# A nanobody interface with ClpS

The target is ClpS from Hyphomicrobiales, an adapter protein that delivers substrates to the bacterial ATP-dependent Clp protease. All structures and binding changes described here come from computer modelling rather than measurement.

Target sequence: MVGETMADKTIVKPDTTTKTKTAPKTKRPPLYKVILLNDDYTPREFVVLVLKAVFRMGEETANRVMMTAHRRGACVIAVYTRDVAETKAKEATELGKSKGYPLFFTTEPEE

Starting nanobody: DVQLVESGGGLVQPGGSLRLSCAASESISGINNLAWYRQGPGEQRELVAVITSRGRAYYADSVKGRFTISRDNAKNMVYLLMSNLRPEDTAVYYCNRNRRGPWGQGTQVTVSS

A model of the two together, with the target as the first chain:
């Protein structure tokens, strides 16, 4: 197994900058972004724990992602195939729900 | 503190539409995320939709394609347009800023067949 790689998975470093780009079209299945949405209720250390456990982030990267979401309201944290993105976003959101937190991860197509 | 007051709830048939309003007591232009939450009978309060200060909207999977969140900073309003309503959308709906401050009374939405 290659590190944290899953089948048909592309691991993209979290986007800690605000950048939008339109790319030329190709004929392959679209990838999906996983997006962390900020809330001011979920403890920061719990957000970091979920990022490490579900998305296999290192501690330093997880903290930067959490702080980016805090500052900007949202952070793109990974890109996967649709199935993987949806599964991981749901898993992470349910972990927060199990603790009564409004922690929320969602997905959207990558351009 | 900014107070957020919900309104626009009511009884509606399945497939119907309803627009919820959230009036802020002060300017919301400096507030980052504003969101709608809901709490059904015997359930935990759950996130429905979020709108960022830049106007980007995000939704829970259960409402994607049916609900639209918007904000009007000039009028200090947040809206939730609900379409194609289902019985499982029955809940008290709340508007809040990243779960800061006390929750308001909410507005009841009841979808009955």

The site spans ClpS strand residues Ile35, Leu37, Ala74 and Thr106 to Glu108, loop residues including Asn38, Asp39, Tyr41, Gly73 and Phe104, and helical residues including His70 to Arg72. Numbering runs sequentially along each chain, without an antibody scheme. Target residues are marked ClpS; all others belong to the nanobody. Each design is built from, and compared with, the working design, the best so far.

1. With histidine in place of Ser53 (CDR2) and methionine in place of Asn98 (CDR3), predicted affinity increases. His53 rests against ClpS Arg72, where serine had no stable contact. Met98 still packs against ClpS Asp39 but lacks the backbone hydrogen bond to ClpS Asp40. Lys64 gains a hydrogen bond to ClpS Thr107, while Asn32 loses one to ClpS Arg71. Neither substitution can be credited alone, and both enter the working design.

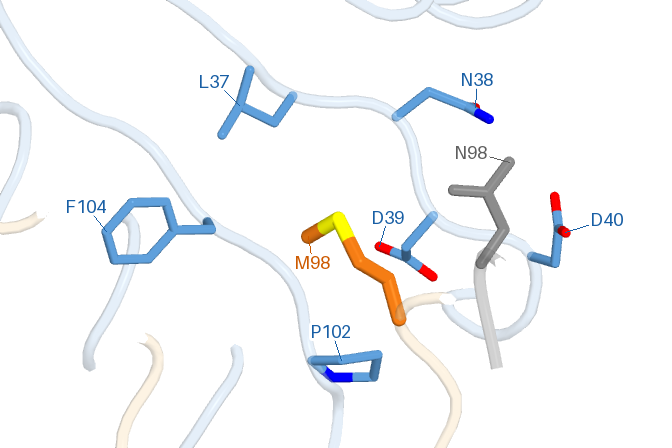
Methionine (new, orange) in place of Asn98 (old, gray), with ClpS residues in blue, including Asp39 and Asp40. In every panel, a dashed line is a polar contact in that particular model; the text follows the consensus of the predictions, so the two can differ.

2. Tyrosine in place of Asn33 (CDR1), with asparagine in place of Tyr59 (CDR2), sharply decreases predicted affinity. The model cannot place this nanobody reliably, so its contacts are unknown. Asn33 had hydrogen-bonded to the backbone of ClpS Asn38 and Gly73, and Tyr59 through its own backbone to ClpS Thr106. A ring may be too bulky at 33, but either change could be responsible. Both are dropped.

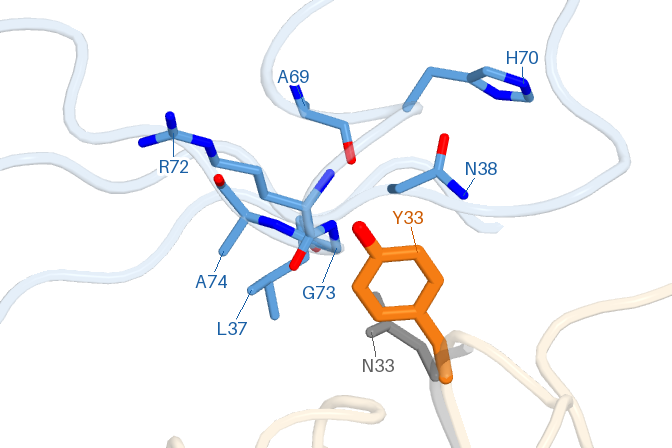
Tyrosine in place of Asn33, overlaid on the earlier pose near ClpS Asn38 and Gly73.

3. Proline in place of Arg100 (CDR3) brings a large increase in predicted affinity. Arginine both packed against and hydrogen-bonded to ClpS Tyr41; proline keeps only the packing, and Tyr58 gains contact with ClpS Glu108. Proline rings sit well against aromatic rings and restrict the backbone, so a snugger, stiffer loop plausibly outweighs the lost bond. Pro100 is carried forward.

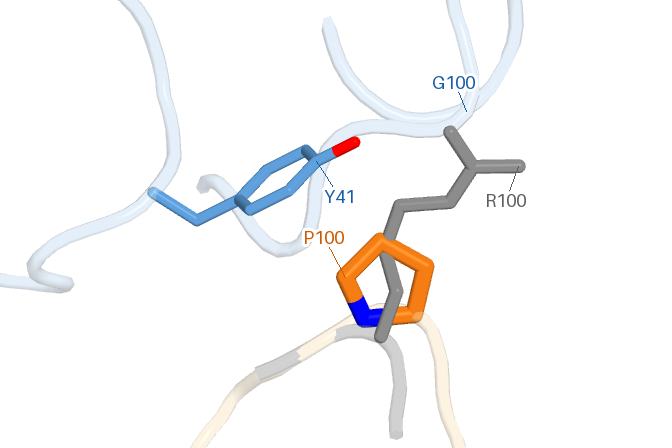
Proline in place of Arg100, with ClpS Tyr41 and Gly100.

4. Given glycine in place of Ala57 (CDR2) and methionine in place of Arg99 (CDR3), predicted affinity increases. Position 57 only grazes ClpS Glu108, before and after. Arg99 merely brushed ClpS Tyr41 and Pro102, whereas Met99 packs against that tyrosine, a partner suited to its nonpolar chain. Val50 also gains contact with ClpS Phe104, and Lys64 a hydrogen bond to ClpS Thr106. The pair joins the working design, their separate effects unknown.

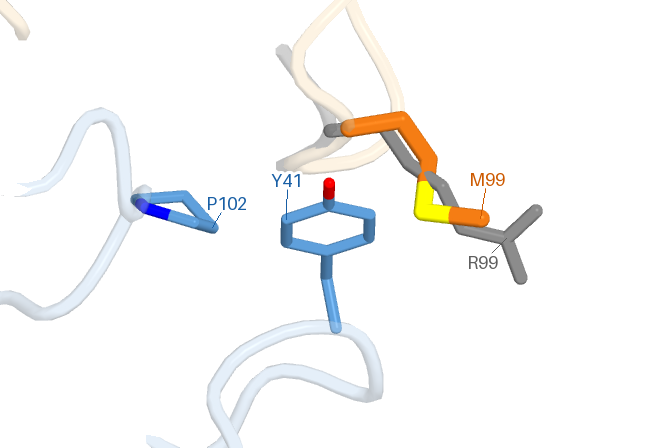
Methionine in place of Arg99, with ClpS Tyr41 and Pro102.

5. Serine in place of Arg54 (CDR2) leaves predicted affinity essentially unchanged. It removes a positive charge near ClpS Arg72 but makes no lasting contact, and Asn32 loses the hydrogen bond it now forms with the ClpS His70 backbone. The repulsion may be weak, or its relief offset. Arg54 stays.

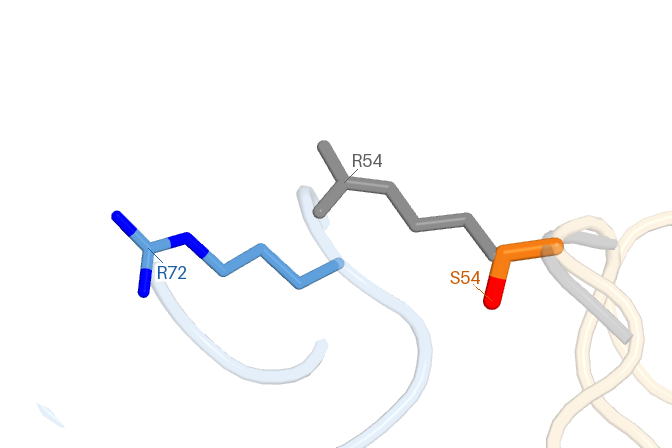
Serine in place of Arg54, with ClpS Arg72.

6. With valine in place of Tyr58 (CDR2), predicted affinity decreases. The tyrosine lies across ClpS Ile35, Leu37, Ala74, Thr106 and Glu108, of which valine reaches only Leu37 and Thr106. Val50 also loses contact with ClpS Phe104, though Gln44 gains a hydrogen bond to ClpS Lys97. Valine appears too small for this largely nonpolar patch and is not kept.

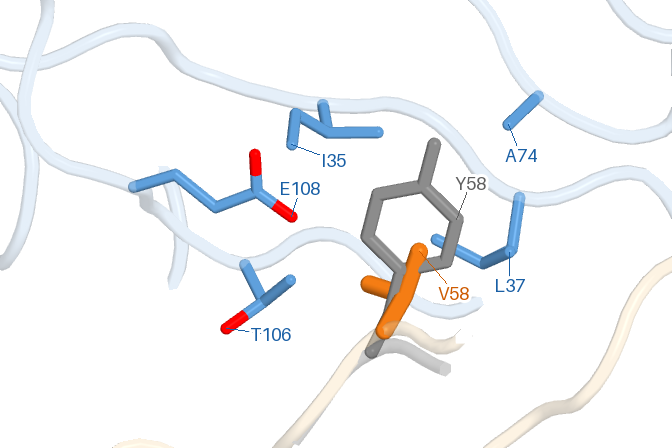
Valine in place of Tyr58, with ClpS Ile35, Leu37, Ala74, Thr106 and Glu108.

7. Aspartate in place of Asn33, together with threonine in place of Tyr59, decreases predicted affinity greatly. Thr59 preserves the backbone bond to ClpS Thr106, but Asp33 loses asparagine's hydrogen bonds and scarcely meets ClpS Asn38. Also gone are the bond from Asn32 to ClpS His70 and the packing of Thr52 and His53 against ClpS Gly73 and Arg72. Suspicion falls on position 33, though this design cannot isolate it. Neither substitution is retained.

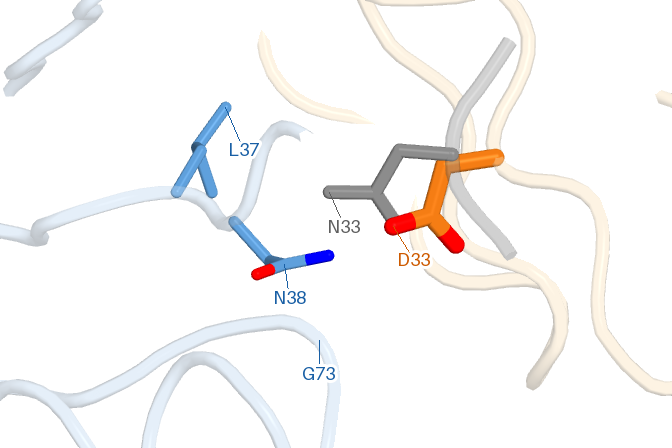
Aspartate in place of Asn33, with ClpS Leu37, Asn38 and Gly73.

8. For arginine in place of Tyr58 and isoleucine in place of Pro100, predicted affinity decreases steeply. No dependable binding arrangement emerges. A charge over ClpS Ile35 and Leu37 could be costly, as could losing proline beside ClpS Tyr41. The working design is unchanged.

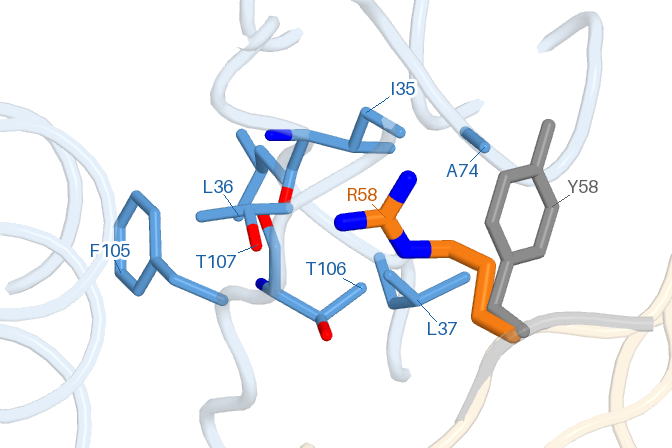
Arginine in place of Tyr58, overlaid on the earlier pose near ClpS Ile35, Leu37 and Thr106.

9. Arginine in place of Met99 and valine in place of Pro100 together decrease predicted affinity. Val100 still packs against ClpS Tyr41, but Arg99 finds no steady partner. Lost methionine packing, lost proline rigidity or both may account for the result, and the pair is discarded.

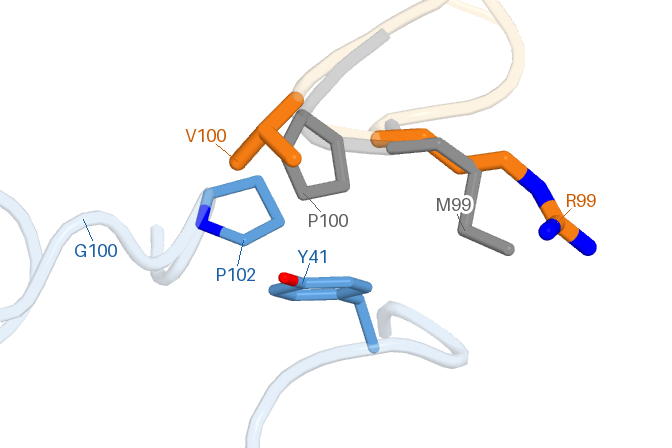
Arginine in place of Met99 and valine in place of Pro100, with ClpS Tyr41, Gly100 and Pro102.

10. Lysine in place of Tyr58, with leucine in place of Tyr59, produces a large decrease in predicted affinity. The modelled complex is too uncertain to read. As in design 8, a positive side chain replaces the ring that covered a nonpolar patch, but a second substitution again clouds the cause. Both tyrosines stay.

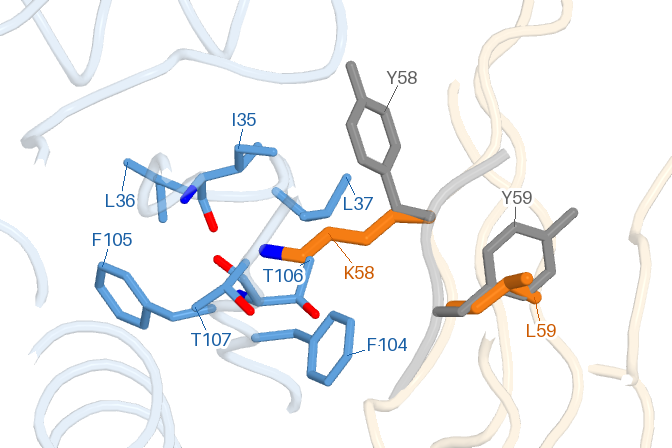
Lysine in place of Tyr58 and leucine in place of Tyr59, overlaid on the earlier pose near ClpS Ile35, Leu37 and Thr106.

11. When the substitution is leucine in place of Tyr58, predicted affinity decreases. Leucine keeps most of the tyrosine's partners, missing only ClpS Ala74. Nonpolar character alone therefore seems insufficient; the reach and flat face of the ring probably matter. Tyr58 remains.

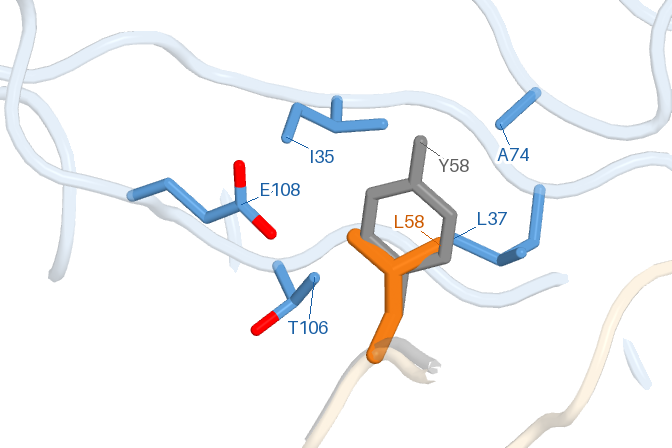
Leucine in place of Tyr58, with ClpS Ile35, Leu37, Ala74, Thr106 and Glu108.

12. Glycine in place of Tyr58 decreases predicted affinity sharply and is set aside. With no side chain, the position only skims ClpS Phe104 and Thr106. The loss exceeds that with valine or leucine, as expected if covering this patch anchors the complex.

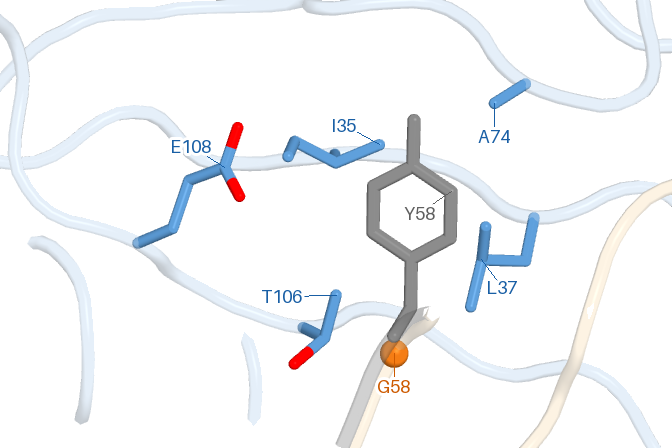
Glycine in place of Tyr58, with ClpS Ile35, Leu37, Ala74, Thr106 and Glu108.

13. With phenylalanine in place of His53 and glycine in place of Pro100, predicted affinity decreases. Phe53 lies against ClpS Arg72 as histidine did. Gly100, however, hardly reaches ClpS Tyr41, and Met99 loses its packing there too. A loosened CDR3 is the likelier cause, though untested alone. Neither substitution is adopted.

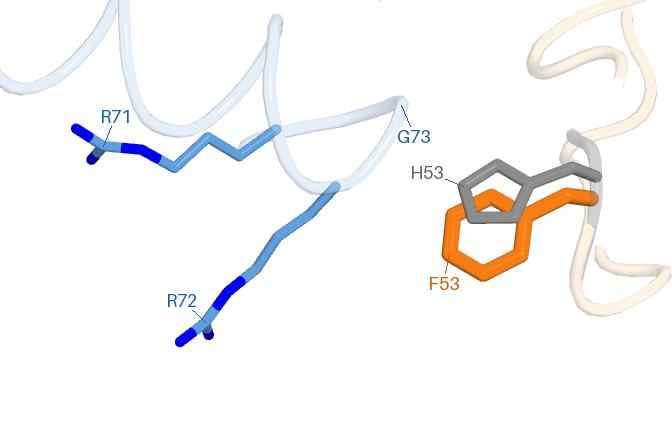
Phenylalanine in place of His53, with ClpS Arg71, Arg72 and Gly73.

14. Phenylalanine in place of Asn32 (CDR1) leaves predicted affinity about level. The hydrogen bond to the ClpS His70 backbone disappears and the ring finds no regular partner, suggesting that this bond contributes little. The working design keeps Asn32.

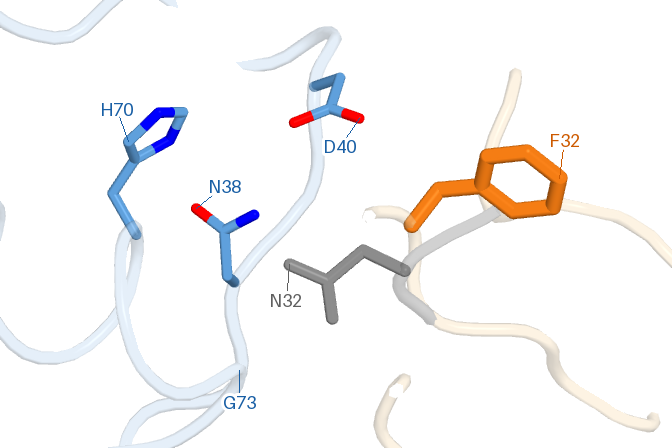
Phenylalanine in place of Asn32, with ClpS Asn38, Asp40, His70 and Gly73.

15. Aspartate in place of Asn33, this time alone, causes a large decrease in predicted affinity. Asp33 hydrogen-bonds to ClpS Asn38, but the backbone bonds and the packing against ClpS Gly73 vanish, as does the bond from Asn32 to ClpS His70. Asparagine's amide can donate hydrogen bonds to backbone carbonyls, whereas a carboxylate of similar size cannot. That difference probably explains the result and could suffice for design 7. Asn33 stays.

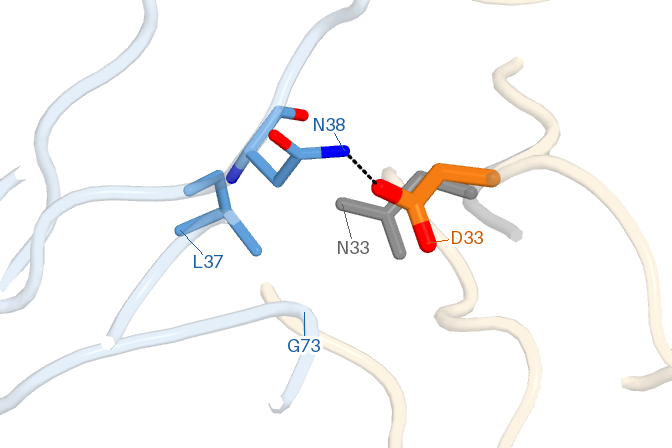
Aspartate in place of Asn33, with ClpS Leu37, Asn38 and Gly73.

16. With tyrosine in place of Arg54, predicted affinity holds roughly steady. The like-charge pairing with ClpS Arg72 is gone, but the ring only brushes ClpS Arg71 and Arg72, and His53 loses its packing against the latter. As with serine, neutralizing this position brings no net benefit, and the substitution is not kept.

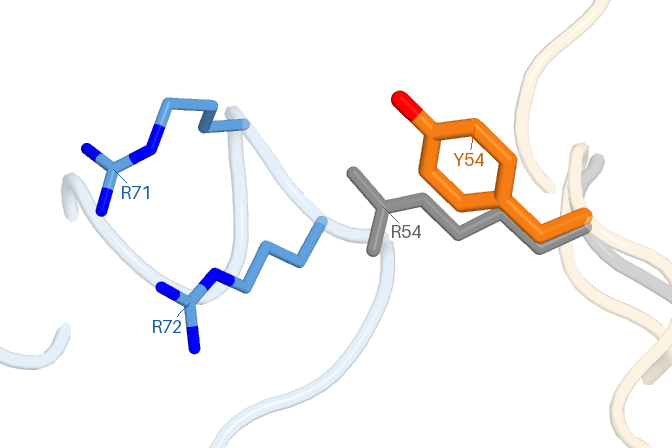
Tyrosine in place of Arg54, with ClpS Arg71 and Arg72.

17. Tyrosine in place of Arg56 (CDR2) and glutamine in place of Tyr59 decrease predicted affinity. Tyr56 offers nothing to replace the salt bridge with ClpS Glu108, while Gln59 maintains the backbone bond to ClpS Thr106. Asp61 gains a hydrogen bond to ClpS Thr107 as Lys64 loses one. The missing salt bridge is a plausible but unisolated cause, and both substitutions are dropped.

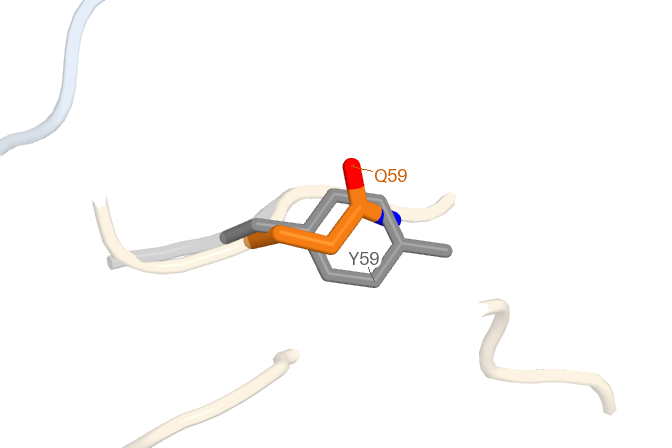
Glutamine in place of Tyr59, with no ClpS residue near enough to draw.

The best overall is design 4, carrying His53, Gly57, Met98, Met99 and Pro100. Its interface is modelled with confidence, and its predicted affinity is far above that of the starting nanobody.

Final nanobody: DVQLVESGGGLVQPGGSLRLSCAASESISGINNLAWYRQGPGEQRELVAVITHRGRGYYADSVKGRFTISRDNAKNMVYLLMSNLRPEDTAVYYCNRMMPGPWGQGTQVTVSS

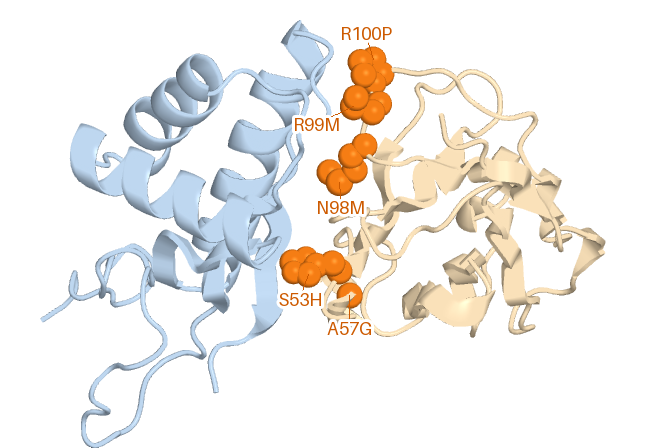
The final complex, with ClpS in pale blue, the nanobody in pale orange and side chains that differ from the start as orange spheres.

The predictions favor a broad aromatic side chain at 58 over ClpS Ile35, Leu37 and Ala74, a small neutral amide at 33 against the backbone of ClpS Asn38 and Gly73, and proline at 100 against ClpS Tyr41. With less certainty, since these were tested only in pairs, they favor methionine at 98 and 99, histidine at 53 beside ClpS Arg72, and arginine at 56 opposite ClpS Glu108. Positions 32 and 54 tolerate the substitutions tried, while the role of the side chain at 59 remains unresolved. The clearest things to avoid are a smaller side chain at 58 and a negative charge at 33. Positive charge at 58, bulk at 33 and replacement of Pro100 also appear unfavorable, though each was seen only alongside another substitution.